# Designing an antibody Fv against an Ead/Ea22-like family protein

Target sequence: MKGMKLYNRSTIYDLALKTFGPEAQALKLMEEAAELAAAAARNMNGLGSEVDLAGELADVEIMIEQFRLNGMGLMIDFHKQKKLERLAERLGVTYAAE

Starting Fv sequence: VH: EVKLVESGGGLVKLGGSLKLSCAASGFTFSDYEMSWVRQTPEKRLELVAAISASGILEYYPDTVKGLFTISRDNAKNTLYLQMSRLKSEDTALYYCTRGLTPYYQDFVFAYWGQGTSVTVSS VL: DIVLTQSTSSLSASLGDRVTITCRASQDISFTLSWYQQRPDGTVKLLIYYTDKLHSGVPSRFSGSGSGTDYSLTITNLEQEDIATYFCQQVLNPNSVTFGGGTKLEIK

In silico complex, binder last:
Amino acid sequence: MKGMKLYNRSTIYDLALKTFGPEAQALKLMEEAAELAAAAARNMNGLGSEVDLAGELADVEIMIEQFRLNGMGLMIDFHKQKKLERLAERLGVTYAAE
Amino acid sequence: EVKLVESGGGLVKLGGSLKLSCAASGFTFSDYEMSWVRQTPEKRLELVAAISASGILEYYPDTVKGLFTISRDNAKNTLYLQMSRLKSEDTALYYCTRGLTPYYQDFVFAYWGQGTSVTVSS
Amino acid sequence: DIVLTQSTSSLSASLGDRVTITCRASQDISFTLSWYQQRPDGTVKLLIYYTDKLHSGVPSRFSGSGSGTDYSLTITNLEQEDIATYFCQQVLNPNSVTFGGGTKLEIK
Repeated sequence: MKGMKLYNRSTIYDLALKTFGPEAQALKLMEEAAELAAAAARNMNGLGSEVDLAGELADVEIMIEQFRLNGMGLMIDFHKQKKLERLAERLGVTYAAE
Repeated sequence: EVKLVESGGGLVKLGGSLKLSCAASGFTFSDYEMSWVRQTPEKRLELVAAISASGILEYYPDTVKGLFTISRDNAKNTLYLQMSRLKSEDTALYYCTRGLTPYYQDFVFAYWGQGTSVTVSS
Repeated sequence: DIVLTQSTSSLSASLGDRVTITCRASQDISFTLSWYQQRPDGTVKLLIYYTDKLHSGVPSRFSGSGSGTDYSLTITNLEQEDIATYFCQQVLNPNSVTFGGGTKLEIK
């Protein structure tokens, strides 16, 4: 077997943005979001596969990680903090940031 | 302790070239976005170039695109700025900066060197 | 380019005072504003990122606030070491990473 280059996650995401560009990345996000919604709907109807749902969740998580590293990391963190504070308030507790 | 030491500045003739270096220590260099920020004689700060942790993504403002090249050698913990066809408006103090969060390219300049001075004369 | 305007270029205050430095953006920058301190010797430090997040090691007497186009840095209990020029900076996207013109703070 010939040797393979080993890239870490952040390098793969940088390479993906360089190779495909931001428009293709946005279109892929839209595609993965739609596929996740379809998988969730099947699960609600008792027709879903747990493996299939987990696969679509993973695809969306990878897209989110890609956006985080490619310039949106602090923006996402800011909004996530605000949303967790609102959820905690609705539950009658206080969010302790990790 | 994060430490950034710039070098390679000096007096250069109009149209000339110069290569700046920044030696980094006190952190895992390959994990962070690195940037060059300059301060003009009028005291204005300007981003000049940024490079992702991997070295794959490079960013330049239109004013220096095609003229300046940022690069990094992660094995040597060194950031570079190659400047070409220098103009009088390129006279400035050039700072090396490190990003805030590992792997993020978010343009928050968390740590700064002392700067290296570039003077372009006719 | 997104223009950041620090309307006050120079400010004098007494030790122990509370001062507010403002920064106005030419468009909504959605909290992507940072504050830097440049001391007279040229040393630059990050104070605040993303509007109100305090960078590690920065004294709690520094705070940031704002939204949309209007942002501010507040310094309470001014100390001699706070003599510096303060710059705002926004990071909405790579082609529009810009700094304000600076506000020089002096202690009288």

The target was an Ead/Ea22-like family protein, possibly a single domain of it. The site comprised a helical stretch from Ser10 to Lys18 and a second segment from Arg68 to Lys82, in which a short loop joined two helices. In the starting design, CDR-H2 lay against the first stretch, around Asp14. CDR-H3 reached Leu69, Leu74 and their neighbors, while the light chain covered Leu74, Met75 and Phe78.

Binder residues carry the prefix H: or L: for the heavy or light chain, and target residues have no prefix. Numbering is sequential along each chain and follows no antibody scheme. All structures and effects on binding were computed, and none was tested by experiment. Each trial was built on the running best and compared with it.

## Trial 1: L:Tyr49→Ile

The framework residue L:Tyr49, which rested against Leu74, was changed to isoleucine. Predicted affinity was essentially unchanged, and the starting design remained the running best. Isoleucine only grazed Leu74, suggesting that the fuller contact made by the ring contributed little.

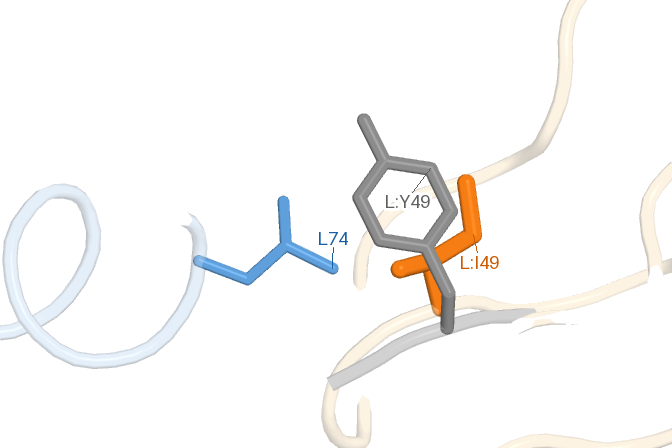
L:Tyr49→Ile beside Leu74, with the old side chain in gray, the new one in orange and the target in blue. Each close-up shows one of several predicted models, with close polar atoms joined by dashes; the text goes by what most predictions agree on, which may be fewer bonds.

## Trial 2: L:Tyr50→Met

In CDR-L2, L:Tyr50 lay on the hydrophobic patch formed by Leu74, Met75 and Phe78. Replacing it with methionine was predicted to stabilize the complex, and this design became the running best.

Methionine touched Leu74 and Phe78, though not Met75 in this model, and H:Val108 gained contact with Leu74. A flexible, nonpolar side chain may have fitted the patch more easily than a rigid ring, letting its neighbors settle closer.

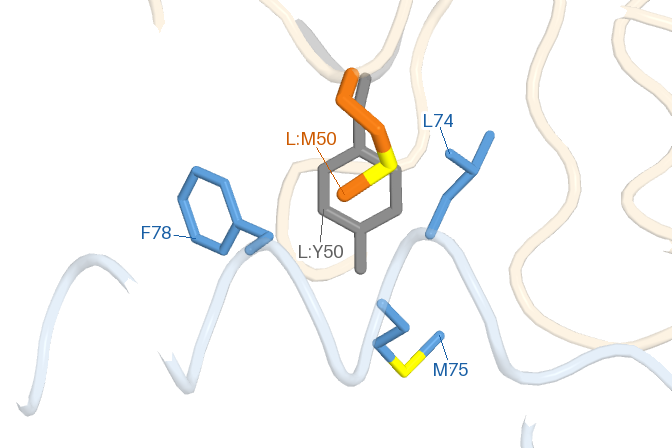
L:Tyr50→Met with Leu74, Met75 and Phe78.

## Trial 3: H:Gln105→Lys

H:Gln105, in CDR-H3, formed hydrogen bonds through its backbone to the backbones of Leu69 and Gly71. With lysine in its place, predicted affinity increased, and the change was carried forward.

The backbone bond to Leu69 persisted, although the one to Gly71 did not. Lysine added a salt bridge with Asp14, hydrogen bonds to Asn70 and the Leu69 backbone, and packing against Asn70. Its long, positively charged side chain thus engaged both segments of the site, which probably explained the gain.

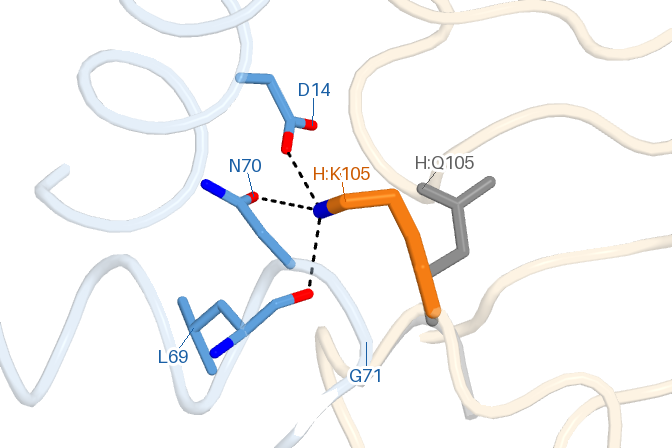
H:Gln105→Lys with Asp14, Leu69, Asn70 and Gly71.

## Trial 4: H:Lys105→Tyr, H:Val108→Leu, L:Phe31→Glu and L:Lys53→Ile

Of these four residues, H:Lys105 held the polar network around Asp14 and Asn70, H:Val108 lightly touched Leu74, and L:Phe31 and L:Lys53 had no consistent target contact. The combination ranked worse and was discarded.

H:Tyr105 made only backbone bonds to Leu69 and Gly71, as glutamine had. H:Leu108 packed against Leu74, L:Ile53 brushed Phe78, and L:Glu31 stayed clear of the target. Loss of the lysine network was the likeliest cause, in keeping with trial 3, but the four effects could not be separated.

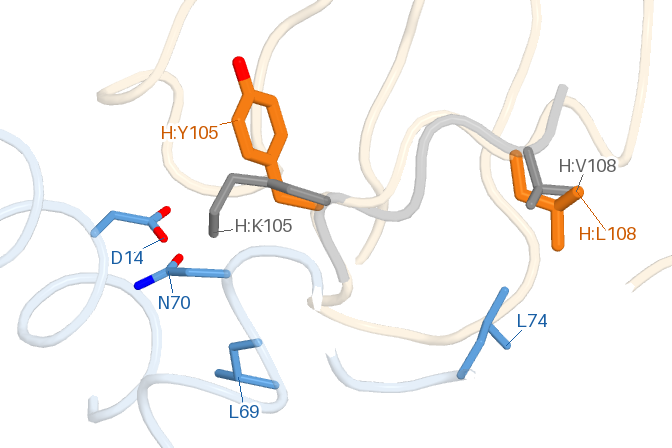
H:Lys105→Tyr and H:Val108→Leu with Asp14, Leu69, Asn70 and Leu74.

## Trial 5: H:Thr101→Ile, H:Phe109→Tyr, H:Ala110→Gly and L:Lys53→Arg

H:Thr101 just reached Leu74, while H:Phe109, H:Ala110 and L:Lys53 made no lasting contact with the target. Predicted binding was stronger with the four changes together, and all entered the running best.

H:Ile101 still only skimmed Leu74, and the other three remained out of contact. The new interaction lay elsewhere, in a hydrogen bond from H:Asp106 to the Leu74 backbone. The changes may have adjusted how CDR-H3 sat, but none could be credited individually.

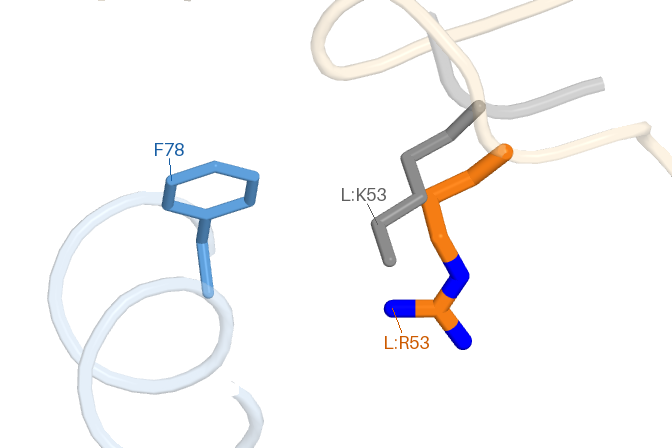
L:Lys53→Arg near Phe78.

## Trial 6: L:Phe31→Tyr

In the running best, L:Phe31 of CDR-L1 now lay against Phe78. Tyrosine at this position ranked about the same and was not adopted.

The aromatic contact survived, so the extra hydroxyl seemed to be tolerated. Elsewhere, H:Tyr104 lost its packing against Asp77 and H:Asp106 its bond to the Leu74 backbone, evidently at little net cost.

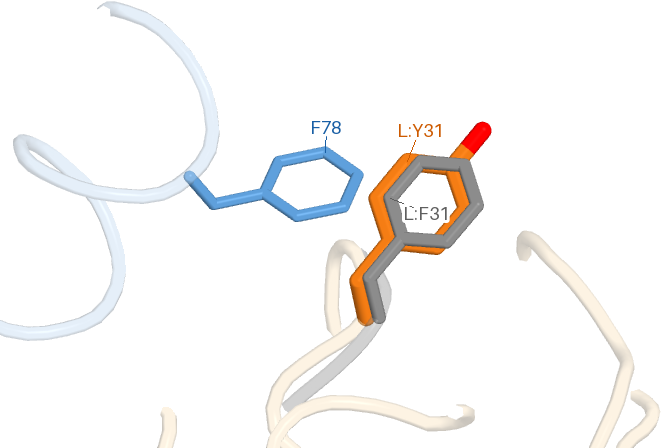
L:Phe31→Tyr beside Phe78.

## Trial 7: H:Gly99→Ser

H:Gly99, at the base of CDR-H3, did not engage the target. Changing it to serine left predicted affinity about where it was, so glycine stayed. Serine made no contact either, and the loop apparently had room for a small side chain.

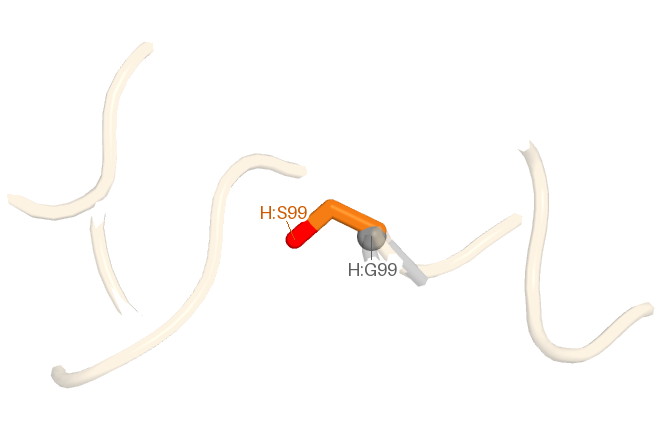
H:Gly99→Ser, with no target residue near enough to be drawn.

## Trial 8: H:Leu57→Ile

H:Leu57, in CDR-H2, lay against Asp14 and Lys18. Its isomer isoleucine had no appreciable effect on predicted binding, and leucine was retained.

Isoleucine kept both contacts and also reached Leu17. H:Ile101 gained packing with Leu74 and L:Arg53 with Phe78, while H:Tyr104 lost packing with Asp77. Either branched hydrocarbon seemed to suit this face of the helix, and the added contacts brought no net advantage.

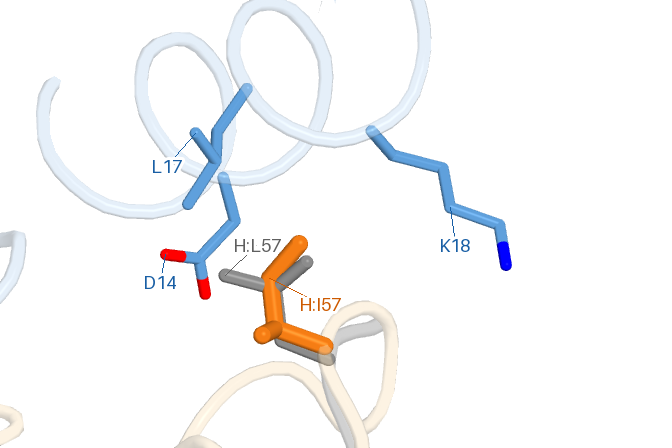
H:Leu57→Ile with Asp14, Leu17 and Lys18.

## Trial 9: H:Asp106→Ser

H:Asp106 sat against Gly71 and Leu74 and accepted a hydrogen bond from the Leu74 backbone. Shortening it to serine was predicted to destabilize the complex greatly, and the change was rejected.

Serine touched only Leu74, without the hydrogen bond, and H:Tyr104 lost its packing against Asp77. A carboxylate is well suited to the exposed backbone amides at the start of a helix, and serine offered neither its charge nor its reach. However, the same bond and Asp77 packing had vanished harmlessly in trial 6, so the aspartate's charge and overall fit probably mattered beyond that one bond.

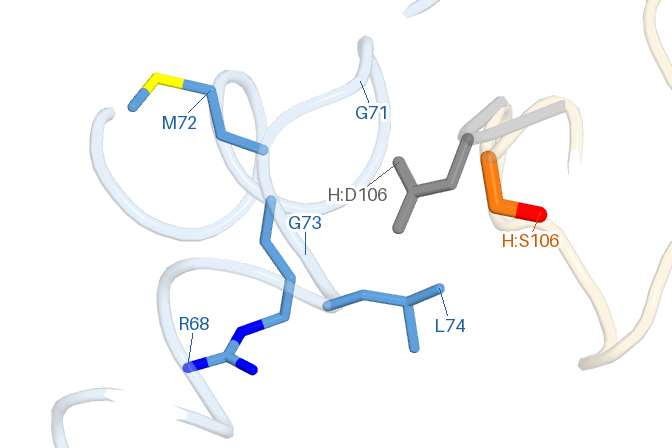
H:Asp106→Ser with Arg68, Gly71, Met72, Gly73 and Leu74.

## Trial 10: H:Ile56→Thr, H:Leu57→Phe, H:Asp106→Asn and L:Tyr49→Phe

H:Ile56 covered Asp14, Leu15 and Lys18, and H:Leu57 adjoined Asp14 and Lys18. H:Asp106 held the Gly71 to Leu74 turn, and L:Tyr49 touched Leu74. Changing all four made predicted binding far weaker, and the running best stood.

The model could not place this variant reliably on the target, so no new contacts could be read. Removing the charge at H:106 was a plausible contributor given trial 9, but a more polar H:56 or a bulkier H:57 could also have been responsible.

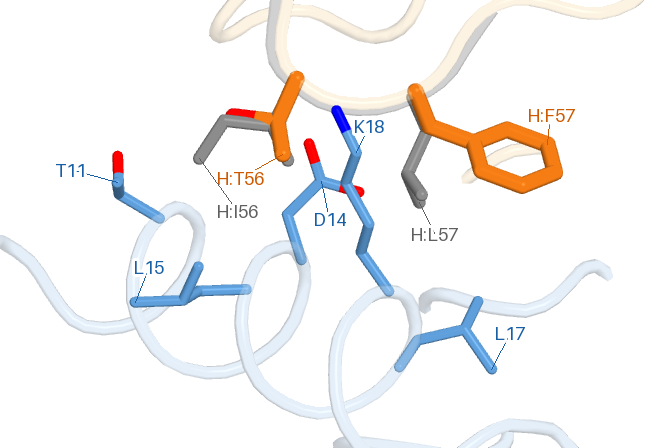
H:Ile56→Thr and H:Leu57→Phe with Thr11, Asp14, Leu15, Leu17 and Lys18.

## Trial 11: H:Phe107→Arg

H:Phe107 lay within CDR-H3 but had no persistent contact with the target. The arginine variant ranked better and became the running best. Arginine made no such contact either, so the contacts did not explain the gain. An effect on loop conformation or overall charge was possible.

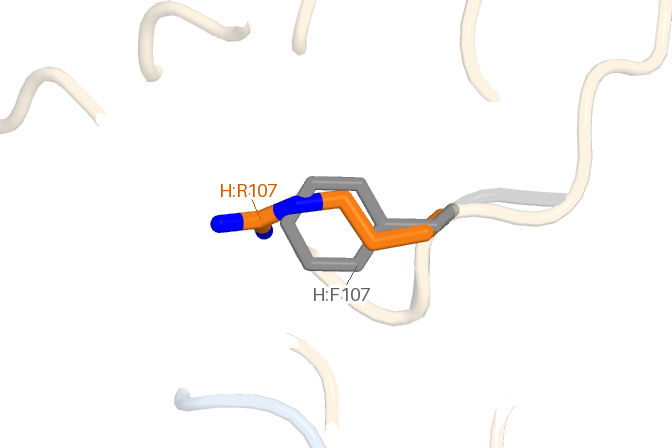
H:Phe107→Arg, with no target residue within drawing range.

## Trial 12: H:Leu57→Lys

By this stage H:Leu57 touched Leu17 as well as Asp14 and Lys18. Predicted affinity decreased when it was changed to lysine, and leucine was kept.

Lysine touched the same three residues but formed no salt bridge with Asp14. Elsewhere, H:Asp106 gained contact with Gly73 and L:Thr32 lost contact with Met75. Since isoleucine had been tolerated, the penalty probably came from placing a positive charge beside hydrophobic Leu17 and like-charged Lys18.

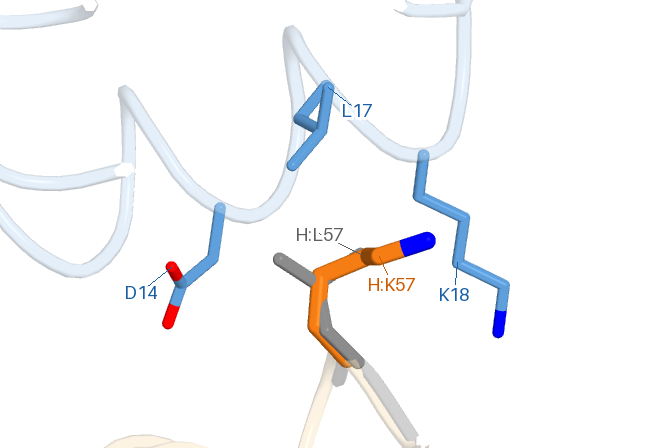
H:Leu57→Lys with Asp14, Leu17 and Lys18.

## Trial 13: H:Ser54→Pro, H:Tyr103→Glu, H:Tyr104→Thr and H:Lys105→Asp

H:Ser54 touched Thr11 and hydrogen-bonded to Asp14, and H:Tyr103 lay on Ser10 and Leu69. H:Tyr104 spanned Arg68, Leu69, Gly73 and Leu74 and bonded to Asp77, while H:Lys105 linked Asp14, Leu69 and Asn70. The fourfold variant ranked far worse and was set aside.

H:Pro54 touched Thr11 and Asp14 without a hydrogen bond, H:Glu103 kept only Ser10, and H:Thr104 scarcely reached Arg68 and Leu69. H:Asp105 retained the backbone bond to Leu69 but put a negative charge near Asp14. H:Ile56 gained Thr11, whereas H:Leu57 lost Leu17 and H:Asp106 lost its contacts with Gly71 and the Gly73 backbone. Lost aromatic packing, lost hydrogen bonds and charge repulsion probably all contributed, in unknown proportions.

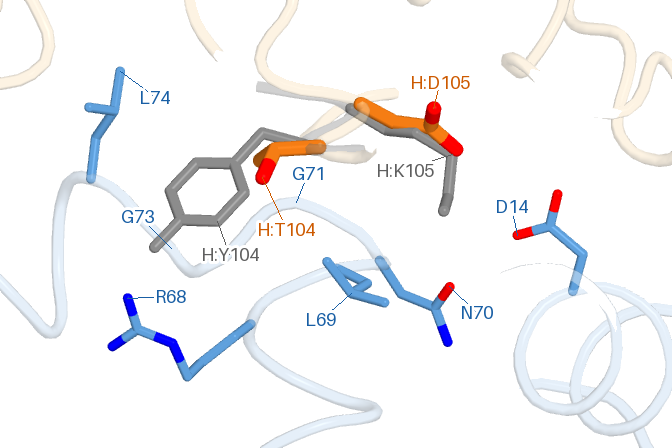
H:Lys105→Asp and H:Tyr104→Thr with Asp14, Arg68, Leu69, Asn70, Gly71, Gly73 and Leu74.

## Trial 14: H:Ser52→Asp

H:Ser52, in CDR-H2, donated a hydrogen bond to Asp14. Aspartate here was predicted to destabilize the complex and was not carried forward.

The new side chain lay against Asp14, replacing a hydrogen bond with two neighboring negative charges. H:Lys105 also lost its bond and packing with Asn70, suggesting that the repulsion disturbed the surrounding network.

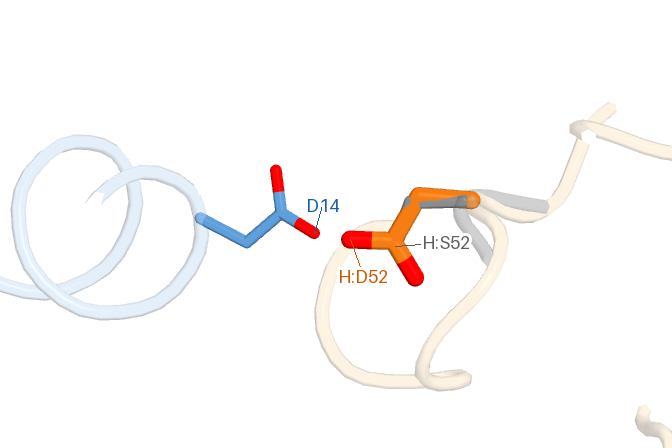
H:Ser52→Asp beside Asp14.

## Trial 15: H:Ser52→Glu

The same serine, with its hydrogen bond to Asp14, was changed to glutamate. Predicted affinity decreased sharply, and the running best was unchanged.

Glutamate also brought a negative charge against Asp14, and L:Thr32 lost contact with Met75. Repulsion was the likely cause for both acidic variants, with the longer side chain perhaps adding crowding.

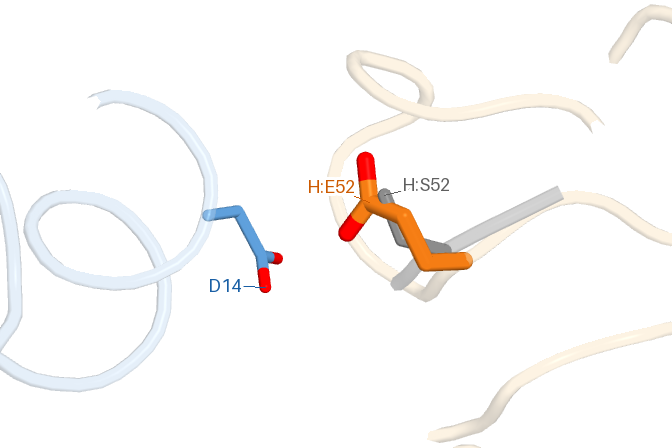
H:Ser52→Glu beside Asp14.

## The final design

The best design overall came from trial 11. It carried L:Tyr50→Met, L:Lys53→Arg, H:Thr101→Ile, H:Gln105→Lys, H:Phe107→Arg, H:Phe109→Tyr and H:Ala110→Gly. It ranked far better than the starting design, and its interface was modeled with confidence.

Final Fv sequence: VH: EVKLVESGGGLVKLGGSLKLSCAASGFTFSDYEMSWVRQTPEKRLELVAAISASGILEYYPDTVKGLFTISRDNAKNTLYLQMSRLKSEDTALYYCTRGLIPYYKDRVYGYWGQGTSVTVSS VL: DIVLTQSTSSLSASLGDRVTITCRASQDISFTLSWYQQRPDGTVKLLIYMTDRLHSGVPSRFSGSGSGTDYSLTITNLEQEDIATYFCQQVLNPNSVTFGGGTKLEIK

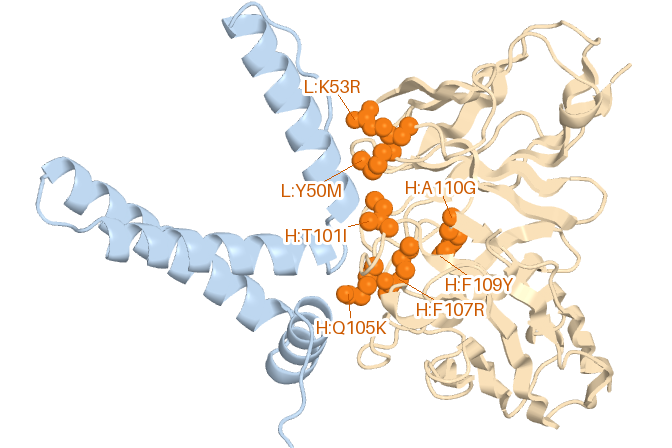
The final complex, with the target in pale blue, the binder in pale orange and side chains that differ from the start as orange spheres.

## What this target wants from a binder

Around Asp14, the predictions favored hydrogen-bond donors and a well-placed positive charge: serines at H:52 and H:54, and lysine at H:105, which also reached Leu69 and Asn70. Along the same helix they favored branched hydrophobic residues, with leucine or isoleucine at H:57. H:Ile56 covered Leu15 and Lys18, although neither it nor H:Ser54 was changed alone.

In the second segment, the clearest preference was for aspartate at H:106, against the backbone of Gly73 and Leu74. H:Tyr103 and H:Tyr104 supplied broad packing around Leu69 and a bond to Asp77, but were only replaced within a group. The patch of Leu74, Met75 and Phe78 was best served by methionine at L:50, while L:49 accepted tyrosine or isoleucine and L:31 either phenylalanine or tyrosine. Arginine at H:107 and the changes of trial 5 were also favored, for less evident reasons.

The predictions argued against acidic side chains beside Asp14, lysine at H:57 next to Lys18, and giving up the aspartate at H:106.